Fitting an antibody to a DUF177 protein

A glutamate sat on a helix amid aromatic and leucine side chains, a charge in an otherwise oily patch. It marked our site on the target, a DUF177 domain-containing protein from Flavobacteriales.

The target sequence: MKTLKEYTIPFSSLKNGKNLFSFELNRSFFETFNWEEFIDCSFKVDLSLIKSETMLDMNFTILGEVISLCDRCMDNLKLKLNNEYRQLIKFVENEQDVFKDELEFLSINSYEINIAPYLFEYCLLSMPKKKIHQKIQDCNQENIQILEQYLLTKEKVNEKTKENDEIDSRWDKLKELKNKK

The starting antibody Fv: VH: EVQLQESGPSLVKPSQTLSLTCSVTGDSVSSDAWSWIRKFPGNKLEYMGYINNGGDTDYHPSLKSRISITRDTSKNQYYLQLNSVTTEDTATYYCASWFLYVWGAGTTVTVSS VL: DIVLTQSPATLSVTPGDSVSLSCRASQSVSFMLHWYQQKSHESPRLLIKYASNLLSGIPSRFSGSGSGTDFTLSINSVETEDFGMYFCQQSLRLIRTFGGGTKLEIK

This is the structural model for those sequences.
Amino acid sequence: MKTLKEYTIPFSSLKNGKNLFSFELNRSFFETFNWEEFIDCSFKVDLSLIKSETMLDMNFTILGEVISLCDRCMDNLKLKLNNEYRQLIKFVENEQDVFKDELEFLSINSYEINIAPYLFEYCLLSMPKKKIHQKIQDCNQENIQILEQYLLTKEKVNEKTKENDEIDSRWDKLKELKNKK
Amino acid sequence: EVQLQESGPSLVKPSQTLSLTCSVTGDSVSSDAWSWIRKFPGNKLEYMGYINNGGDTDYHPSLKSRISITRDTSKNQYYLQLNSVTTEDTATYYCASWFLYVWGAGTTVTVSS
Amino acid sequence: DIVLTQSPATLSVTPGDSVSLSCRASQSVSFMLHWYQQKSHESPRLLIKYASNLLSGIPSRFSGSGSGTDFTLSINSVETEDFGMYFCQQSLRLIRTFGGGTKLEIK
Repeated sequence: MKTLKEYTIPFSSLKNGKNLFSFELNRSFFETFNWEEFIDCSFKVDLSLIKSETMLDMNFTILGEVISLCDRCMDNLKLKLNNEYRQLIKFVENEQDVFKDELEFLSINSYEINIAPYLFEYCLLSMPKKKIHQKIQDCNQENIQILEQYLLTKEKVNEKTKENDEIDSRWDKLKELKNKK
Repeated sequence: EVQLQESGPSLVKPSQTLSLTCSVTGDSVSSDAWSWIRKFPGNKLEYMGYINNGGDTDYHPSLKSRISITRDTSKNQYYLQLNSVTTEDTATYYCASWFLYVWGAGTTVTVSS
Repeated sequence: DIVLTQSPATLSVTPGDSVSLSCRASQSVSFMLHWYQQKSHESPRLLIKYASNLLSGIPSRFSGSGSGTDFTLSINSVETEDFGMYFCQQSLRLIRTFGGGTKLEIK
């Protein structure tokens, strides 16, 4: 994949100590992973890579802006994200001397590392679980009213319904209710 | 060196709550995301959910109604709570680091009357 | 949910045989597919990350291939220490899923 090569760090040529990298990630980066669920996104990731003879100590600082759907009203929601993640990678001299309780390791003969998967997963981990407009008045009130009518109708038809399955499908039903043919 | 160790009861009665602790040493529980995974008799693995470095959680859809993952940063521990257990929750429970490189030793929990 | 289907469920071999284990995803996971080994009374051990990247310390007789929906773990000349369970796992979603496993056992 043509974007993955630019996320390969040739750490063997780096000096020991702190090395700094910066990455700008947009939708095309996530599309490389077949991830197309962001309406739009812009991430800046600063990497502090501390190289020693025994390890790489990587600290990722993620600043992002993502356009996603609000979980409450299904309208566009802009999220600002700020998180940090640390990944330690130990060098091992013999591949057969692996310690089972290590987080991650590389052969001492390795010369590069592809960090694109770390960038991908850490950006996703930065998303909040509850993606809603901060104030309910910022939500699309028409959509909320439609969803409330759908839920009330369902309760009258089936008084002892399992809520988990029905809540998961309500977003698809909202689209149907708003789209009249 | 990061190490994970599960602890909790080995026997739980049906309809009760299963509570497990993962003790983390060698790293801070707030510096990473952490997982709970279980293995059923018959060798099937199920990813149960995670808690991220900010304390936010997400769970396998089949468990959302009865699972909770929490943490205590002062004790460097994170926890699994599974409500309303049945015999089908009998499994070996593992805690693991986010990329699943490091696993705890596992703790076997039997749900039986 | 991304379903991972492993085949065969059980593979009986003698040491020295070469084997291939299949993992198929219900939708594309790109290269975000990983392989684990679990021996009796042990925790799972990561062997291969991102379809084909062999972890340091894992014997070179292990290899992985594939992308998208079809993935293969190969063991060239199985050794007695290789018997146990093998699982694939996808990381395209934050809620991971595992395959049903392949048991590698001595014939």

All structures and binding effects were computed, not measured. Antibody residues carry HC or LC for the heavy or light chain, unprefixed residues are the target's, and numbering is sequential along each chain. That glutamate was Glu121. Each design was made from the best so far, the parent.

We begin with HC alanine 33 to tryptophan and LC serine 30 to tryptophan. The alanine had touched Leu125, the serine Phe33. The pair was flagged for a large predicted affinity loss. No reliable pose emerged, perhaps because one or both sites lacked room for so large a ring.

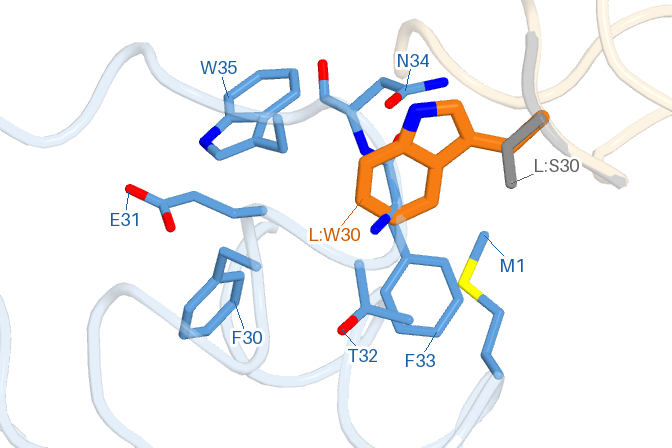
LC serine 30 to tryptophan, overlaid on the parent's pose near Phe33, with the old side chain gray, the new orange and target residues blue. Dashes in these pictures mark polar contacts in a single prediction; the text counts only contacts that most of the models share.

Next came LC methionine 32 to histidine, lysine 49 to glutamate, leucine 55 to histidine and serine 91 to proline. The methionine had touched Phe33, Phe120 and Glu121, the lysine had paired with Glu104, and the serine had hydrogen-bonded to Glu121; the leucine had no steady partner. Under these mutations, predicted binding was far worse. The antibody could not be placed confidently; charge reversal beside Glu104 was one plausible cause.

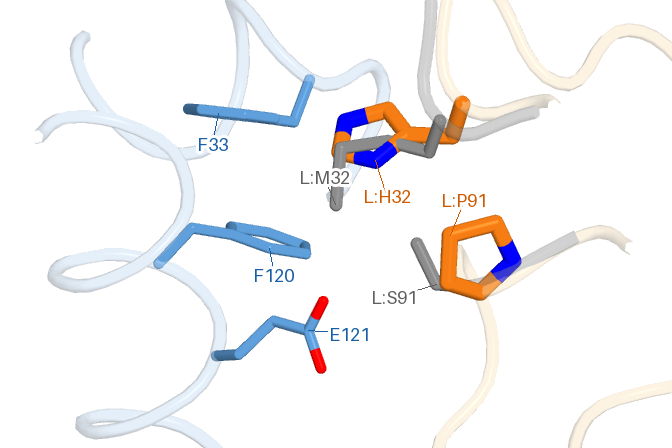
LC methionine 32 to histidine and serine 91 to proline, overlaid on the parent's pose near Phe33, Phe120 and Glu121.

Another design combined HC tyrosine 101 to proline with LC phenylalanine 31 to methionine, leucine 92 to methionine and arginine 93 to glycine. The tyrosine had contacted Leu103 and Glu104, the next two Phe33, and the arginine Trp35 and Glu37. Where these were made, modelled affinity slipped. Both methionines reached Phe33, but proline only grazed Leu103 and glycine gave up the Glu37 salt bridge, the likelier costs.

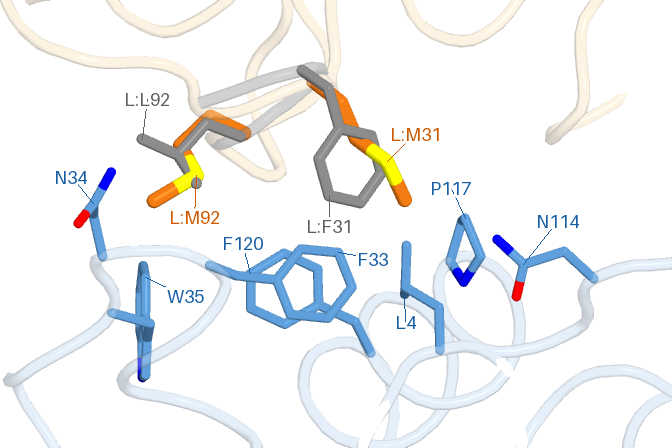
LC leucine 92 and phenylalanine 31, each to methionine, near Phe33 and Phe120.

Then came LC serine 28 to threonine, serine 30 to asparagine, serine 91 to tyrosine and leucine 94 to phenylalanine. The serines had met Asn34, Phe33 and Glu121 respectively, the leucine Leu124 and Leu125. The prediction flagged a large affinity loss. No dependable pose was found; the new rings may have crowded the helix.

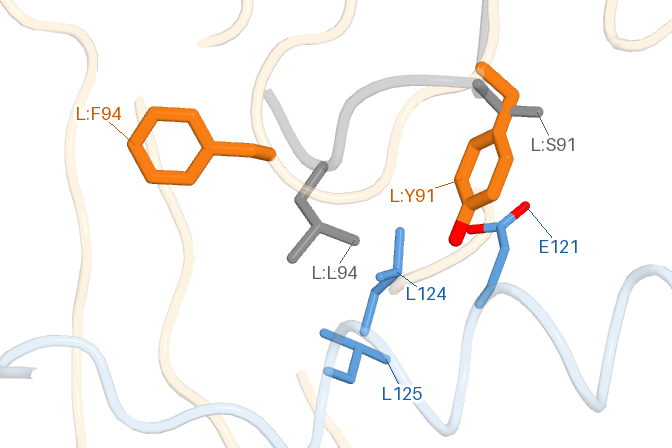
LC leucine 94 to phenylalanine and serine 91 to tyrosine, overlaid on the parent's pose near Glu121, Leu124 and Leu125.

HC aspartate 56 to lysine accompanied HC phenylalanine 99 to tyrosine. The aspartate had no regular contact, while the CDR-H3 ring had rested on Tyr118, Glu121 and Tyr122. Under this pair, computed binding was much worse. Without a trustworthy pose, an awkwardly buried hydroxyl was only a guess.

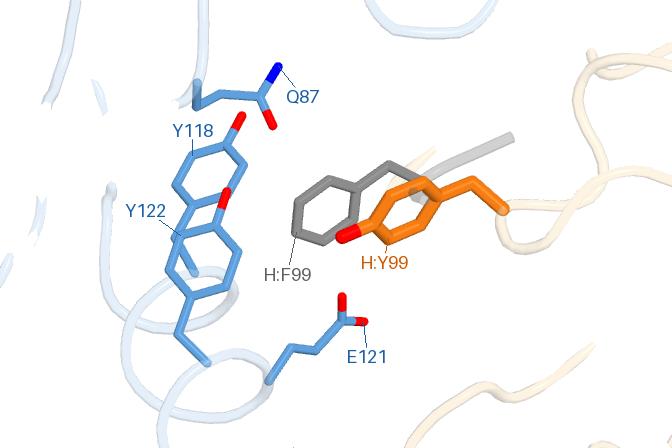
HC phenylalanine 99 to tyrosine near Tyr118, Glu121 and Tyr122.

HC aspartate 32 to arginine and glycine 54 to glutamine changed CDR-H1 and CDR-H2 positions that lacked steady contacts. With both made, predicted affinity climbed, and this became the parent. Arginine reached Leu103 and the Arg86 backbone, while glutamine hydrogen-bonded to Asn83 and the Asn82 backbone. Longer polar side chains apparently bridged gaps the originals could not.

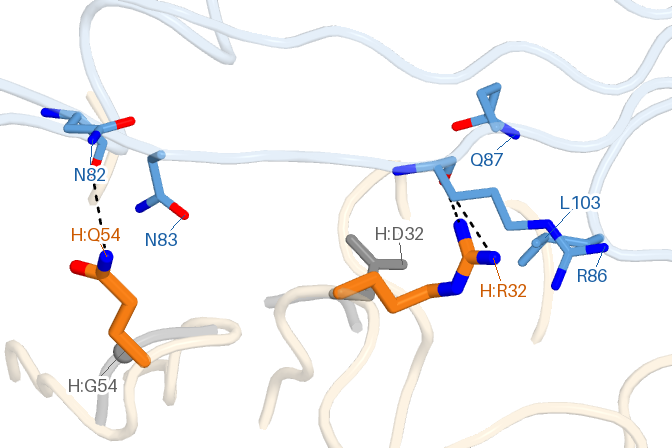
HC aspartate 32 to arginine and glycine 54 to glutamine near Asn83, Arg86 and Leu103.

HC valine 102 to glycine came with LC serine 30 to arginine, serine 91 to arginine and arginine 96 to threonine. The valine had touched Leu103, LC Ser30 Thr32 and Phe33, and the other two Glu121. The set was flagged for a predicted affinity loss. LC Arg91 took over the Glu121 salt bridge, threonine lost touch, and glycine made scant contact. Possibly the relocated bridge could not repay the lost packing.

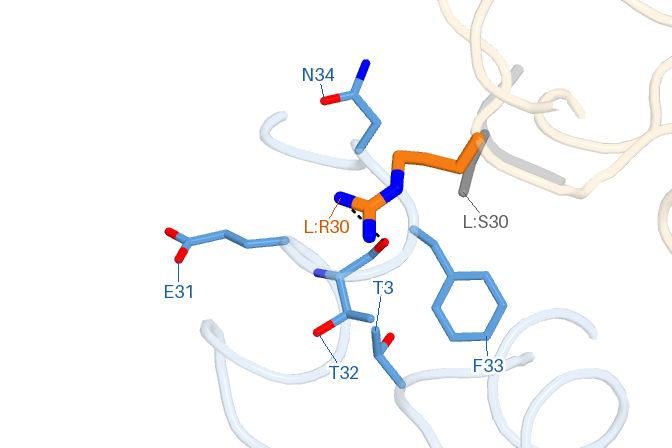
LC serine 30 to arginine near Thr32, Phe33 and Asn34.

HC tyrosine 101 to arginine replaced a CDR-H3 ring lying against Leu103 and Glu104. Under this single mutation, predicted binding was better, and it was carried forward. Arginine hydrogen-bonded to the backbone of the target's Phe99 and Lys100 and leaned on Leu103 and Phe105. A flexible, positive donor probably suited this acidic stretch.

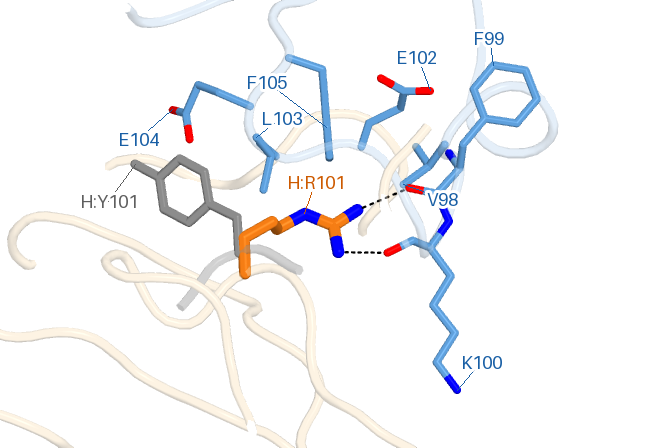
HC tyrosine 101 to arginine near the target's Phe99, Lys100 and Leu103.

HC tyrosine 50 to phenylalanine and serine 97 to aspartate altered residues that had touched Leu125 and, faintly, Leu103. Where both were made, computed affinity slipped. Phenylalanine kept Leu125 and aspartate met Leu103, so contacts explained little, though the acidic loop may have repelled another negative charge.

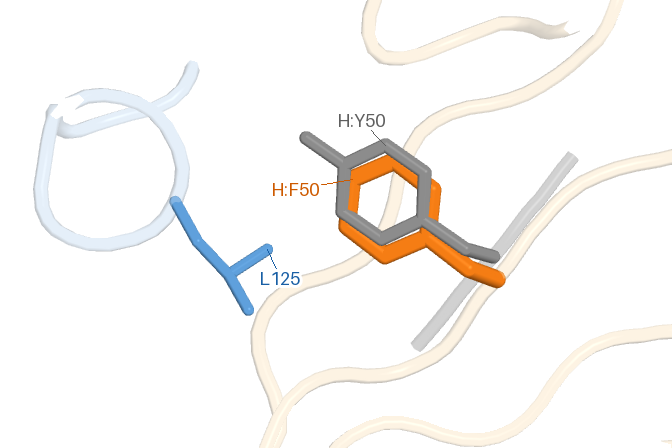
HC tyrosine 50 to phenylalanine beside Leu125.

HC tyrosine 50 to threonine revisited that Leu125 contact, alongside LC serine 30 to asparagine at Thr32 and Phe33. Here the flag was a large predicted loss. Asparagine kept the serine's contacts, but threonine fell short of Leu125, and HC Trp98 lost its Glu121 hydrogen bond. The missing ring seemed the likelier cause.

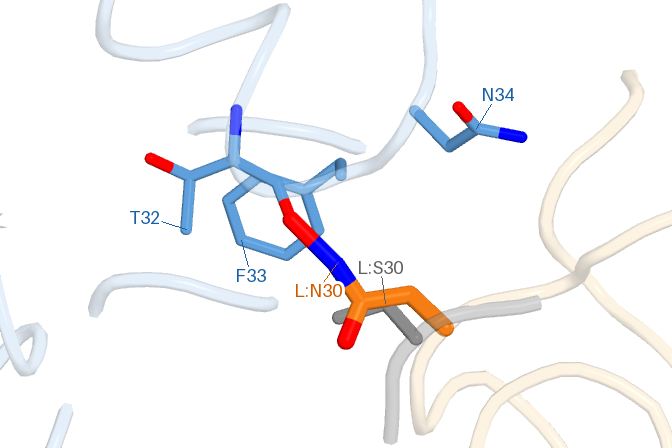
LC serine 30 to asparagine near Thr32 and Phe33.

Next were LC serine 30 to valine, leucine 55 to glutamate, serine 91 to alanine and leucine 92 to threonine. In order, these had touched Thr32 and Phe33; Phe105; Phe120 and Glu121, lightly; and Phe33 and Phe120. Under the four, modelled binding was better, giving a new parent. Valine lay against Phe33, glutamate had no steady partner, and alanine and threonine only brushed the target. These contacts did not explain the gain, though a shift in pose may have helped, since HC Asp56 now reached Lys129.

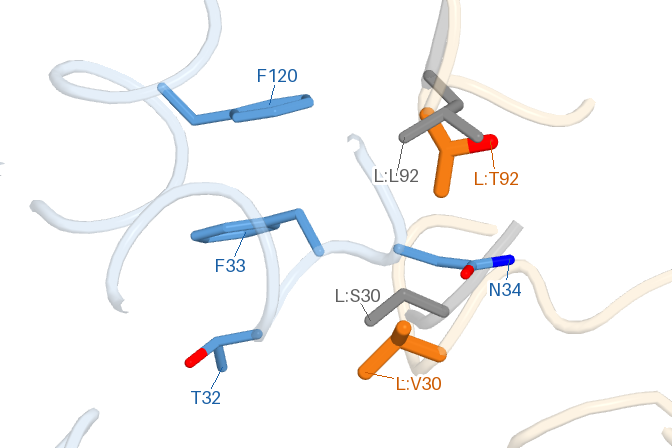
LC leucine 92 to threonine and serine 30 to valine near Phe33 and Phe120.

HC serine 97 to threonine changed a residue that by now hydrogen-bonded to Glu102. With it, predicted affinity was roughly preserved, and the parent stayed. Threonine made the same bond, suggesting that either small hydroxyl side chain would serve.

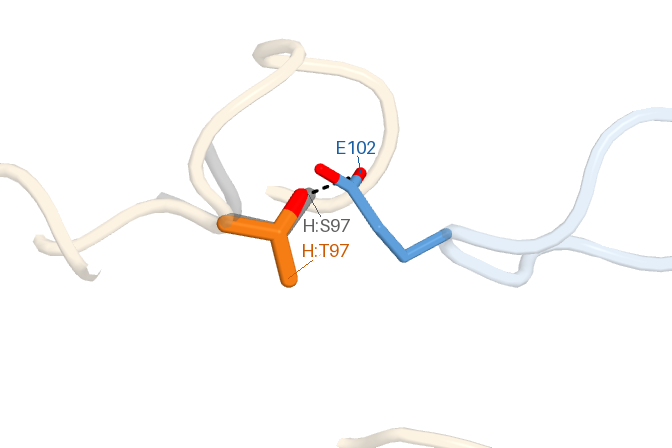
HC serine 97 to threonine beside Glu102.

HC serine 97 to leucine and phenylalanine 99 to methionine joined LC valine 30 to glycine and phenylalanine 31 to isoleucine. Both HC residues had engaged Glu102, and both LC residues Phe33. This design was flagged for a steep predicted loss. Leucine turned to Leu103 and methionine kept Tyr118 and Tyr122, but none of the four held Glu102 or Phe33, probably weakening two patches at once.

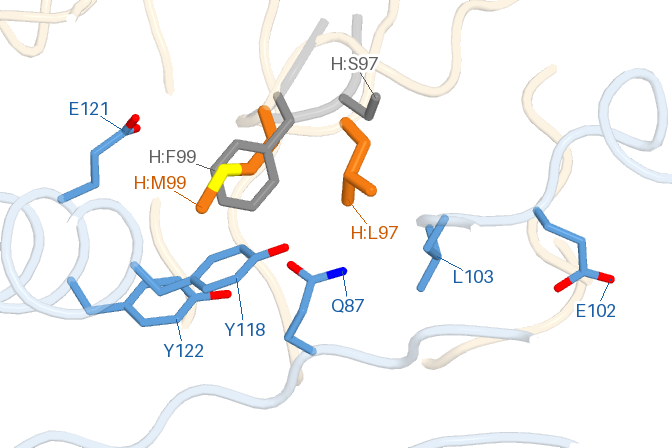
HC phenylalanine 99 to methionine and serine 97 to leucine near Glu102, Tyr118 and Tyr122.

HC tyrosine 50 to phenylalanine, aspartate 56 to asparagine and phenylalanine 99 to isoleucine came with LC serine 28 to tryptophan. Their partners had been Leu125; Pro128 and Lys129; Glu102, Tyr118 and Tyr122; and Asn34. Under these mutations, expected binding was worse. Isoleucine lost both target tyrosines and asparagine lost the hydrogen bond to the Lys129 backbone, either of which could have mattered.

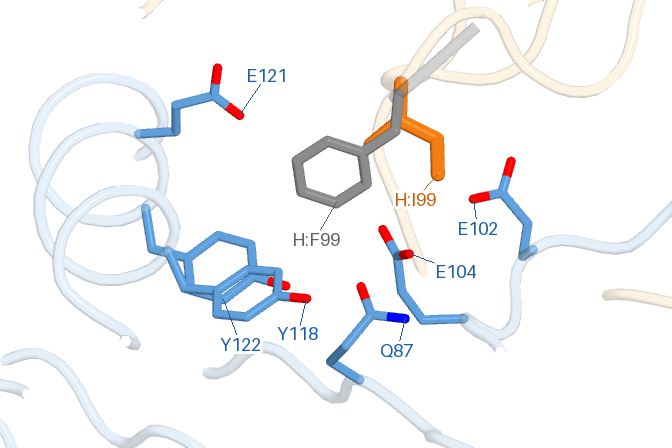
HC phenylalanine 99 to isoleucine near Glu102, Tyr118 and Tyr122.

HC aspartate 56 to glutamate was paired with LC threonine 92 to phenylalanine. The aspartate had held Pro128 and Lys129; the threonine had skimmed Phe33, Trp35 and Phe120. Where both were made, computed affinity fell sharply. Phenylalanine settled against Phe33 and Asn34, while glutamate scarcely reached its loop. The longer acid may have fitted poorly, or the ring may have displaced CDR-L3.

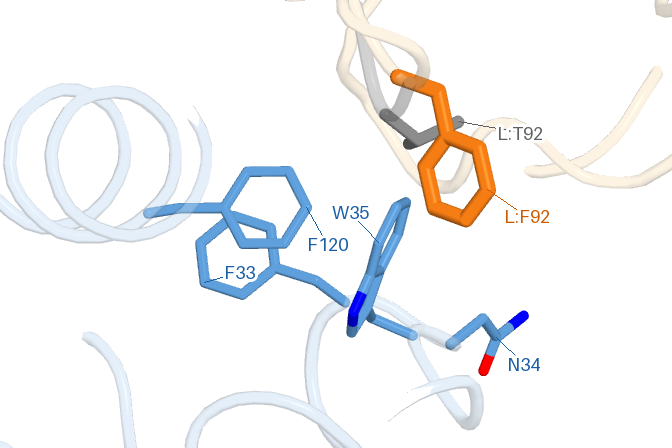
LC threonine 92 to phenylalanine near Phe33, Asn34 and Trp35.

LC threonine 92 to tyrosine changed that light contact again, together with LC leucine 94 to tryptophan at Leu124 and Leu125. The prediction flagged a large affinity loss. Tyrosine hydrogen-bonded to the backbone of Phe33 and Asn34, but tryptophan left both leucines, and CDR-H2 lost contacts too. Bulk in CDR-L3 probably disturbed the wider fit.

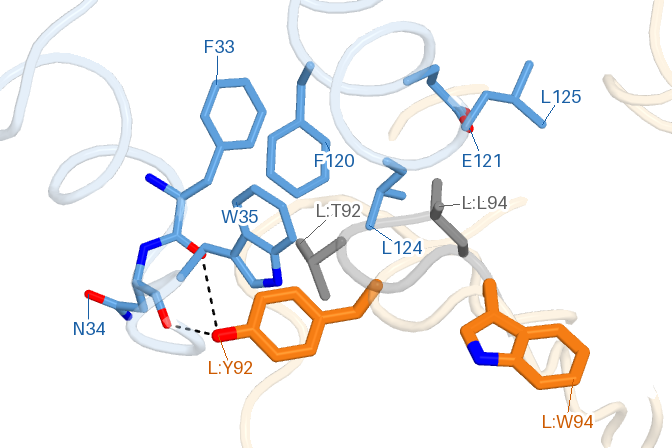
LC threonine 92 to tyrosine and leucine 94 to tryptophan near Phe33, Leu124 and Leu125.

LC leucine 94 to isoleucine altered the same leucine contact alone. Under it, predicted binding was essentially unaffected, and the parent was kept. Isoleucine still covered Leu124 and Leu125, presumably because its size and oiliness matched.

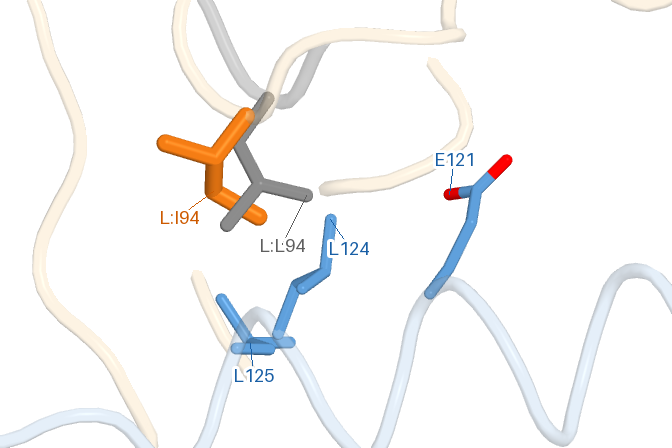
LC leucine 94 to isoleucine beside Leu124 and Leu125.

The best design thus carried HC Arg32, HC Gln54 and HC Arg101 with LC Val30, LC Glu55, LC Ala91 and LC Thr92, and was predicted to bind far better than the start.

Its sequence: VH: EVQLQESGPSLVKPSQTLSLTCSVTGDSVSSRAWSWIRKFPGNKLEYMGYINNQGDTDYHPSLKSRISITRDTSKNQYYLQLNSVTTEDTATYYCASWFLRVWGAGTTVTVSS VL: DIVLTQSPATLSVTPGDSVSLSCRASQSVVFMLHWYQQKSHESPRLLIKYASNLESGIPSRFSGSGSGTDFTLSINSVETEDFGMYFCQQATRLIRTFGGGTKLEIK

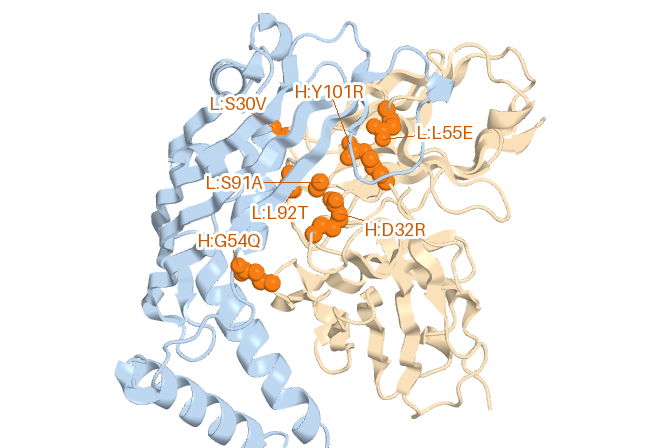
The whole final complex, target pale blue and antibody pale orange, with mutated side chains as orange spheres.

So what did this target want? The predictions favored hydrophobic cover around its helix: aromatic HC Tyr50 on Leu125, HC Phe99 on Tyr118 and Tyr122, and leucine or isoleucine at LC 94. HC Trp98 and LC Arg96 gave Glu121 polar partners, while LC Val30, LC Phe31 and LC Met32 covered Phe33.

Around that core, they favored long hydrogen-bond donors at HC 32, 54 and 101, though only HC Arg101, which ended against Glu102 and Glu104, was tested alone. They also favored a small hydroxyl at HC 97 and aspartate at HC 56. They disfavored bulky residues at LC 91, rings at LC 92 and 94, and removal of the rings at HC 50 and 99, with the caution that all those mutations came in company with others.